# Designing an antibody against a DUF1311 protein

The target is a DUF1311 domain-containing protein from Bacteroidota, possibly shown here as just one domain. The site is helical, spanning residues 32–46 and 101–119, along with residue 86.

Target sequence: MKKNLLTVLLLLLSVGITQAQTREKAQTQDAETKEAINAFKTVDAELNAVFSKILTQYKSDTEFIKNVKEAQELWLKFRAAEVKAKFPDRTPGTYASGHTICVNDYLTELTVSRIVTLKIWLNGTYEGDICSGSVKIN

Starting antibody Fv: VH: QVQLQQSGPELEKPGASVKISCKASGYTFTSHAMNWVKQSHGKSLEWIGLIFPETGDTSYNQKFRGKATLTVDKSSSTAYMDLLSLTSEDSAVYFCARPRRVGQGLEYWGSGTPVTVSS VL: DIELTQSPAIMSASPGEKVTMTCSASSSVKFLHWYQQKSGTSPKRWIYDTSKLSSGVPGRFSGSGSGNSYSLTISSVEAEDDATYYCQQSDYTLATFGSGTKVEIK

Computed backbone of the complex, before any changes:
Amino acid sequence: MKKNLLTVLLLLLSVGITQAQTREKAQTQDAETKEAINAFKTVDAELNAVFSKILTQYKSDTEFIKNVKEAQELWLKFRAAEVKAKFPDRTPGTYASGHTICVNDYLTELTVSRIVTLKIWLNGTYEGDICSGSVKIN
Amino acid sequence: QVQLQQSGPELEKPGASVKISCKASGYTFTSHAMNWVKQSHGKSLEWIGLIFPETGDTSYNQKFRGKATLTVDKSSSTAYMDLLSLTSEDSAVYFCARPRRVGQGLEYWGSGTPVTVSS
Amino acid sequence: DIELTQSPAIMSASPGEKVTMTCSASSSVKFLHWYQQKSGTSPKRWIYDTSKLSSGVPGRFSGSGSGNSYSLTISSVEAEDDATYYCQQSDYTLATFGSGTKVEIK
């Protein structure tokens, strides 16, 4: 009798501990989700700032401006398509609860990589670079 | 569990080249940029550059352009750094490191690869 | 390139003292982080994005600042805080480390 009561109490305690761990994990994942969304919003704003700087600095090169605008428009479509390819629409409940984290992390990585490419025009190149193209000479 | 396993110590002559490796595990290798950091004996840290494994794009500290070359092998989840035309000033411990997320600094670090260039 | 100047280069403190170290940038930075490094080990991310503590970092550590002026404060130092602390600025594609502040605990 006394041993069976102790076993029941230990089982009730273990259930309570498991429920507390589940709630803490859900709250931590919610914070991670907000961080992932904010990281993408911030890097996307930086992409727009970098692109605007290029348009300002190169405004006298009208052919480059026309072509870089078209390139950026296509790249934005490419980014959206890459996300759809990696995370296609599925039946509700197919993706884990951390799905939004993964989507925003992928968007962030693609976007930072594009910033690196666009910064070629802000950084410029050296005089005599035969591959300079439209890139300004420092 | 994220782990960055670096290759062992290197001893080289001036003028030689060395290639050091950083094998990643515990995450999707192509999802995060890999950074490289130099620490000369008893001195501060220097950021060398980063590489995006998915695209192969690199960004370098200007000081290390022409000295360091960053590459990846996606199939083995391994990042590499080549140091060219070694001098005694290249003697250092070299770390690979990656962020958890952009804007959050370098959360995960390798144990470092010592490179010694003897004159 | 943005240069980071850390002050002081070396400091001594007794357990229980409050210490503050600074990181000054040559221009405004996007992100500012702090790393703790003990002799013979890899750096550990300590404080990120100005004031956020990494997991496992004691609450006696705090970070503050904006623009080009940042600080790390230890409200009451303990023996385990004996280390070198590096600041780092980053944007999305570049980074720079400061020269470090060595904290020696008596």

Every structure and outcome here comes from computation, with no affinity actually measured. H: and L: mark the antibody's heavy and light chains, each numbered sequentially, and unprefixed residues belong to the target. Each candidate is built on the running best and compared with it.

## The CDR-H3 and CDR-L3 loops

Is the predicted effect of asparagine in place of H:Arg101 on affinity positive, negative, or null?

Result: Negative. This CDR-H3 arginine forms salt bridges with Glu32, Glu35 and Asp105 and rests against Ala36 and Ala39. Asparagine is shorter and neutral, probably a poor match for that acidic cluster, and the candidate has no reliable modelled position on the target.

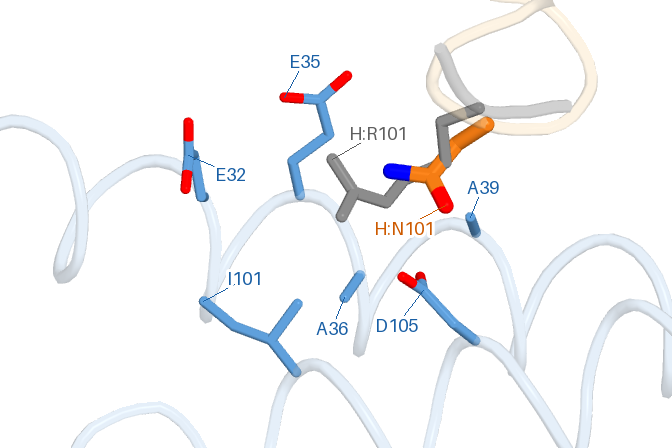
Asparagine in place of H:Arg101 near Glu32, Glu35 and Asp105, with the old side chain gray, the new one orange and target residues blue. Only one of the repeated predictions is pictured each time, with dashes for its possible hydrogen bonds; the text goes by what most predictions agree on, which may be fewer bonds.

Does isoleucine in place of L:Tyr92 compromise predicted recognition of the target?

Result: No, recognition is about the same. Both side chains lie against Val43, Glu46 and Val112 from CDR-L3, so the aromatic ring seems dispensable. Elsewhere, H:Val102 trades Val112 for Val43, and H:Arg101 loses its bridge to Glu35. The starting design stays the running best.

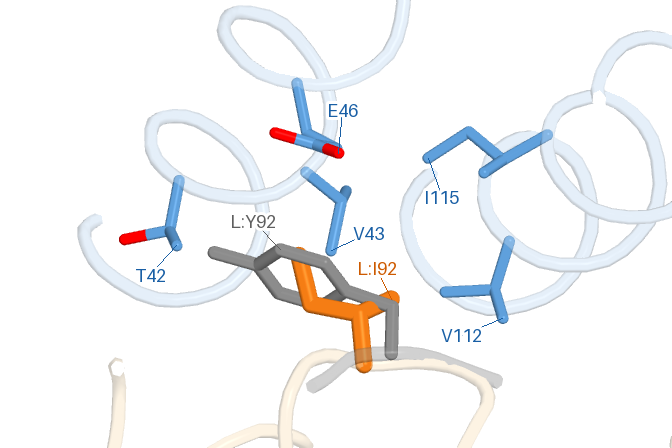
Isoleucine in place of L:Tyr92, beside Val43, Glu46 and Val112.

Would arginine in place of H:Gln104, with methionine in place of L:Thr93, hurt the binder's modelled grip?

Result: Yes, binding is predicted to weaken. The CDR-H3 glutamine hydrogen-bonds to Glu35, while the CDR-L3 threonine touches Val116 and hydrogen-bonds to Lys119. Methionine lacks threonine's hydroxyl, and arginine may crowd the neighbouring arginines. With the new complex uncertain, neither replacement can be singled out.

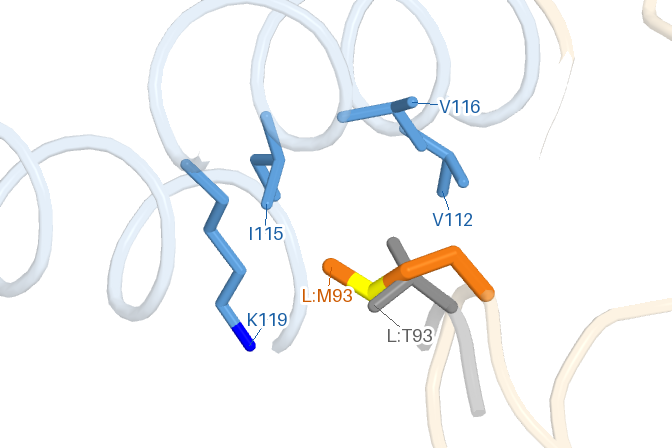
Methionine in place of L:Thr93, near Val116 and Lys119.

Does threonine in place of L:Tyr92, with aspartate in place of L:Thr93, improve predicted binding?

Result: No, it makes it worse, and no dependable arrangement emerges. Threonine offers less nonpolar surface to Val43 and Val112. Aspartate could in principle pair with Lys119, but would bring a charge beside Val116. Either change could be responsible.

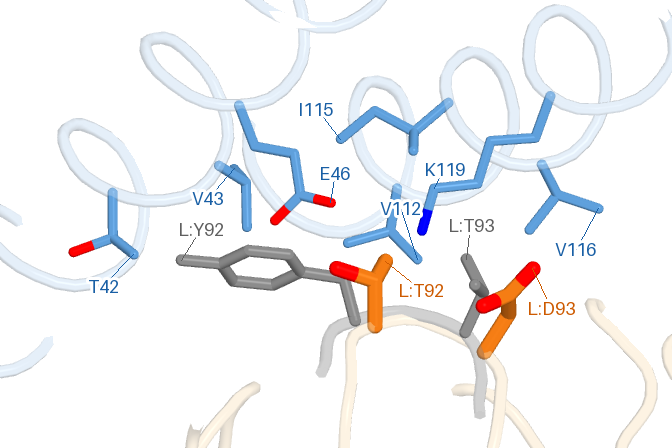
Threonine in place of L:Tyr92 and aspartate in place of L:Thr93, near Val43, Val112, Val116 and Lys119.

## CDR-H2 and the charged contacts

True or false: leucine in place of H:Phe52 makes the antibody a weaker binder in the model.

Result: False, it becomes stronger. In CDR-H2, phenylalanine covers Val112, Ser113 and Val116; leucine keeps the first two and exchanges Val116 for Glu109. H:Glu54 now meets Tyr106 and Glu109, suggesting that the smaller side chain lets the loop settle closer. The Glu35 bridge passes from H:Arg101 to H:Arg100, and H:Val102 leaves Val112. This candidate becomes the running best.

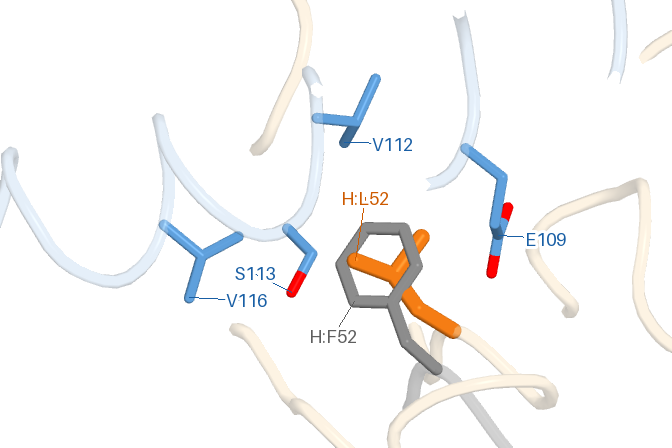
Leucine in place of H:Phe52, beside Glu109, Val112, Ser113 and Val116.

Is serine in place of H:Arg101, with tyrosine in place of L:Lys30, expected to increase affinity?

Result: No; a large decrease is expected. The arginine bridges to Glu32 and Asp105, and the CDR-L1 lysine to Glu46. Neither new side chain is charged, and the antibody cannot be placed with confidence. Losing both charges plausibly explains this, though their shares are unknown.

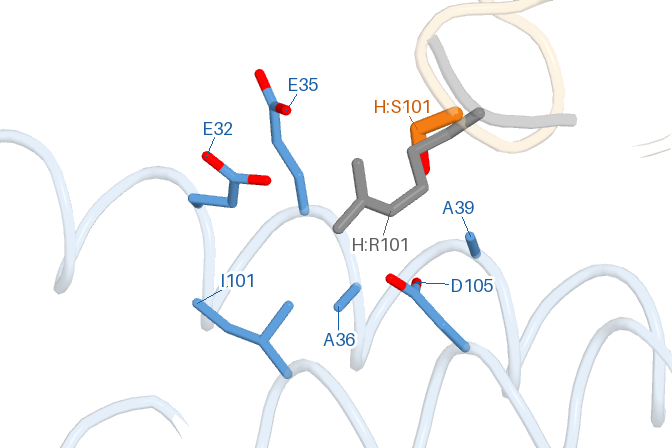
Serine in place of H:Arg101, overlaid on the earlier design's pose near Glu32, Glu35 and Asp105.

Is the computed effect on affinity of isoleucine in place of H:Asp57, with tyrosine in place of H:Gln104, positive, negative, or null?

Result: Positive. In CDR-H2, aspartate's hydrogen bond to Ser113 gives way to isoleucine packing against Ser113 and Val116. Tyrosine lies against Glu35, which the glutamine by now only grazes, and H:Arg101 regains its Glu35 bridge. Fuller packing may help at either position. The pair is carried forward.

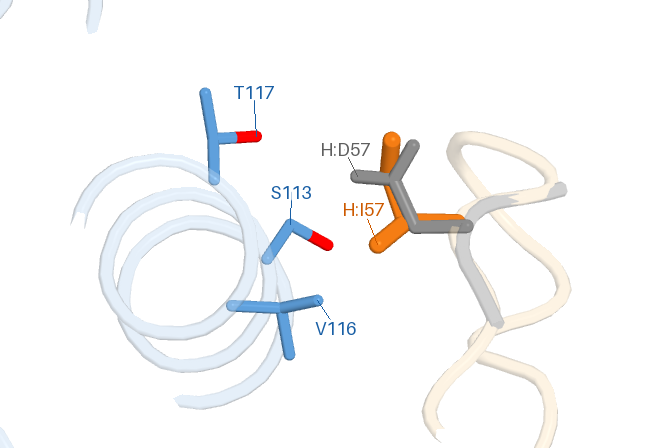
Isoleucine in place of H:Asp57, beside Ser113, Val116 and Thr117.

Does tyrosine in place of H:His32, with arginine in place of H:Ile57, compromise modelled recognition?

Result: Yes, severely. The CDR-H1 histidine sits against Asp105, and the isoleucine against Ser113 and Val116. Tyrosine adds bulk, while arginine brings charge to an uncharged patch. Either might interfere, but the predicted complex is too uncertain to show how.

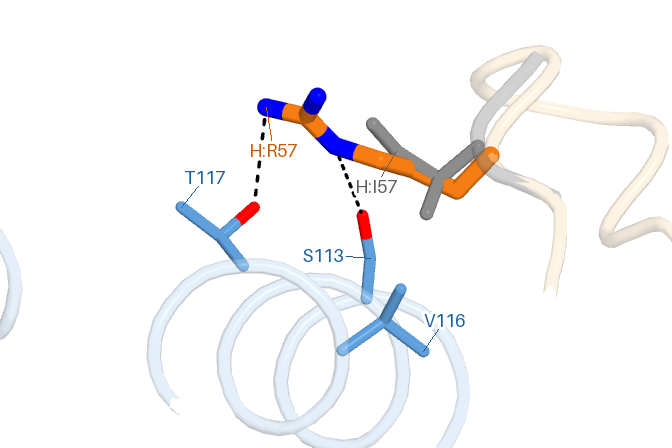
Arginine in place of H:Ile57, near Ser113, Val116 and Thr117.

## The central loops and their neighbours

Would glycine in place of H:Arg101, with glutamate in place of L:Thr93, hurt the binder's predicted grip?

Result: Yes, it would weaken greatly, with no trustworthy binding position. Glycine removes the side chain that pairs with Glu32, Glu35 and Asp105. Glutamate displaces a threonine that touches Ile115 and Val116 and hydrogen-bonds to Lys119. The outcome fits a need for arginine at H:101, although glutamate may contribute.

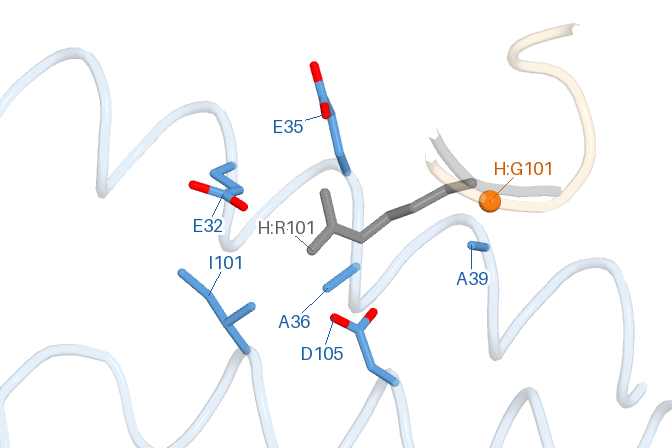
Glycine in place of H:Arg101, overlaid on the earlier design's pose near Glu32, Glu35 and Asp105.

Does isoleucine in place of L:Tyr92 improve predicted binding in the current running best?

Result: Yes, by a large margin. Tyrosine here reaches Val43 and Glu46 but no longer Val112, whereas isoleucine reaches all three. H:Val102 gains Val43 and L:Phe31 gains Thr42, while H:Arg101 loses its packing against Glu32. The same replacement was neutral earlier, so its value apparently depends on the intervening heavy-chain changes. It is kept.

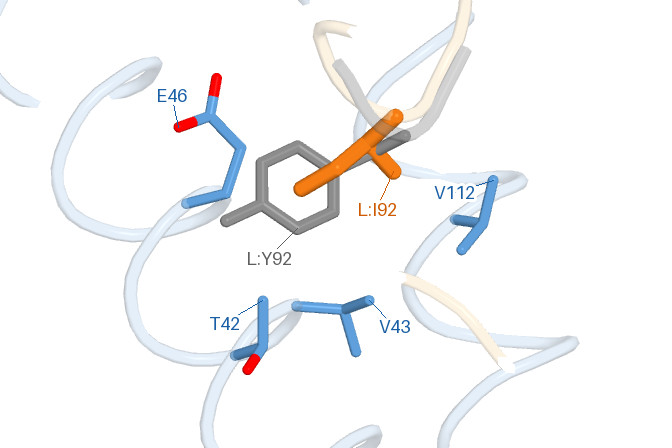
Isoleucine in place of L:Tyr92, among Thr42, Val43, Glu46 and Val112.

## CDR-H2 and CDR-H1

True or false: valine in place of H:Glu54, with alanine in place of H:Thr58, weakens predicted binding.

Result: False, it strengthens it. The CDR-H2 glutamate lies against Tyr106 and Glu109, with a backbone hydrogen bond to the latter. Valine keeps the packing, adds Leu110 and removes a negative charge beside Glu109. H:Ala33 now makes a backbone hydrogen bond to Glu109, which H:Leu52 stops touching. Position H:58 only brushes Val116 either way, so valine is the likelier contributor, though it is not tested alone. Both replacements join the running best.

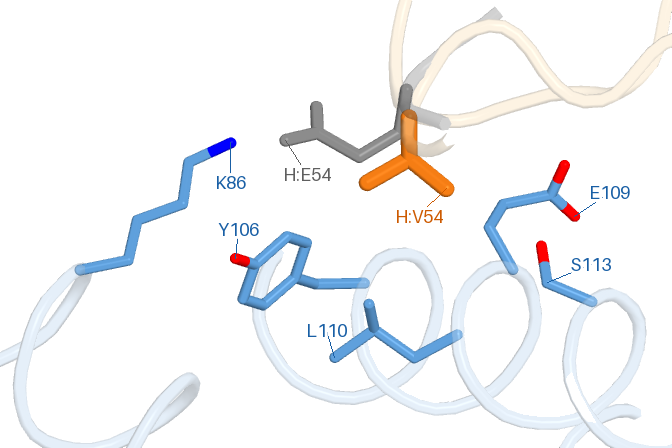
Valine in place of H:Glu54, beside Tyr106, Glu109 and Leu110.

Is phenylalanine in place of H:Leu52 expected to increase affinity?

Result: No; a large decrease is expected. The restored ring adds Val116 to leucine's contacts with Val112 and Ser113, and H:Arg100 packs against Glu35, but L:Ile92 loses Val43. The contacts hardly explain so large a drop, though the direction agrees with the earlier comparison of these side chains.

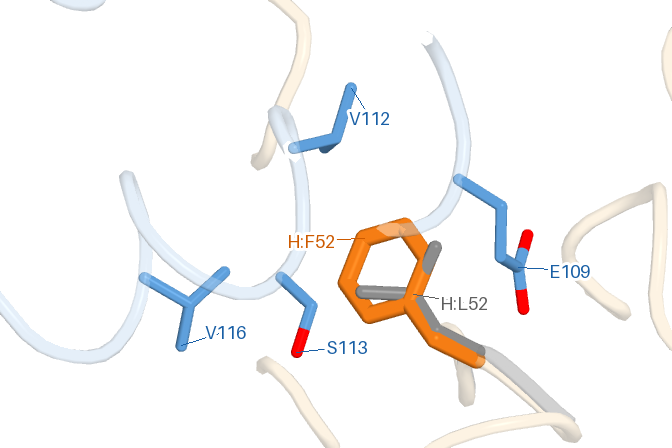
Phenylalanine in place of H:Leu52, beside Val112, Ser113 and Val116.

Is the modelled effect of arginine in place of H:Ser31 on affinity positive, negative, or null?

Result: Negative. The CDR-H1 serine scarcely reaches Asp105 and Glu109, whereas arginine packs against Asp105 and forms a salt bridge with it. H:Arg100 gains packing on Glu35, but H:Tyr104 loses a hydrogen bond to Asn38. Asp105 already pairs with H:Arg101, so a second partner may add little.

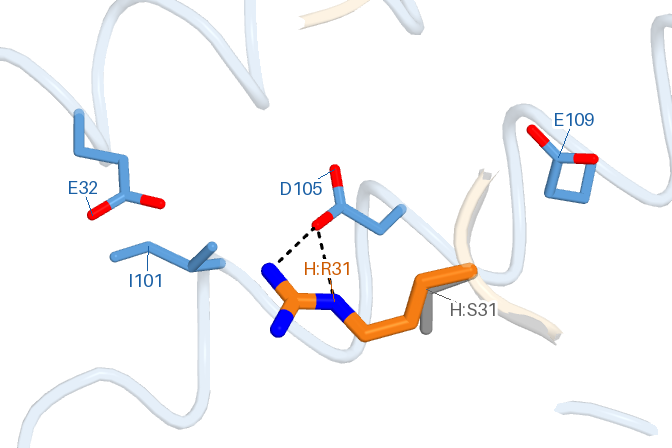
Arginine in place of H:Ser31, near Asp105 and Glu109.

Does arginine in place of H:Leu52 compromise predicted recognition?

Result: Yes, recognition suffers. Arginine keeps Val112, gives up Ser113 and forms a salt bridge with Glu109. However, H:Ala33 loses its bond to Glu109, H:Ser59 leaves Val116 and L:Ile92 leaves Val43. Like phenylalanine, arginine may be too large to let its neighbours sit well.

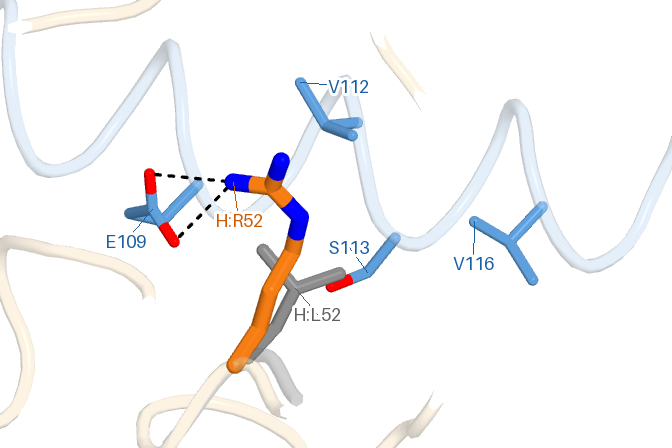
Arginine in place of H:Leu52, beside Glu109, Val112 and Ser113.

## What the target asks of a binder

The best design overall carries the replacements H:Leu52, H:Val54, H:Ile57, H:Ala58, H:Tyr104 and L:Ile92. It is predicted to bind far better than the start, with a confidently modelled interface.

Final sequence: VH: QVQLQQSGPELEKPGASVKISCKASGYTFTSHAMNWVKQSHGKSLEWIGLILPVTGIASYNQKFRGKATLTVDKSSSTAYMDLLSLTSEDSAVYFCARPRRVGYGLEYWGSGTPVTVSS VL: DIELTQSPAIMSASPGEKVTMTCSASSSVKFLHWYQQKSGTSPKRWIYDTSKLSSGVPGRFSGSGSGNSYSLTISSVEAEDDATYYCQQSDITLATFGSGTKVEIK

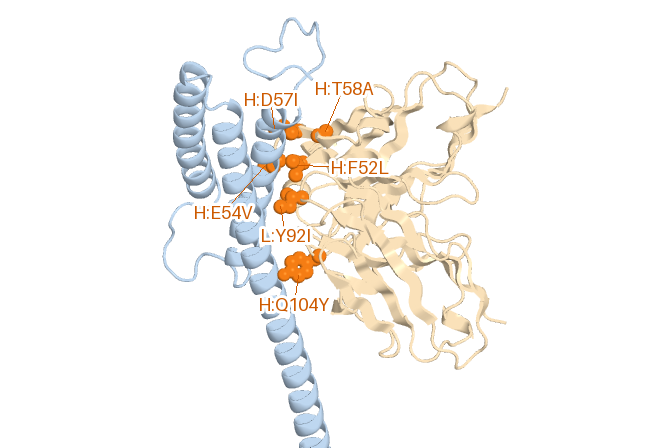
The final complex, with the target pale blue, the binder pale orange and side chains that differ from the start as orange spheres.

The predictions favor arginine at H:101, facing Glu32, Glu35 and Asp105; every candidate lacking it fares worse. Salt bridges also link H:Arg100 to Glu35, L:Lys30 to Glu46 and L:Asp91 to Lys119, though none is tested alone.

Elsewhere they favor compact nonpolar side chains: leucine at H:52 against Val112 and Ser113, and isoleucine at L:92 between Val43 and Val112. Valine at H:54, isoleucine at H:57 and tyrosine at H:104 are supported only as members of paired replacements, as is keeping threonine at L:93 beside Val116 and Lys119.

They disfavor phenylalanine or arginine at H:52 and arginine at H:31. Both arginines gain a salt bridge yet lower predicted affinity, so a new contact is best judged alongside what the rest of the interface gives up.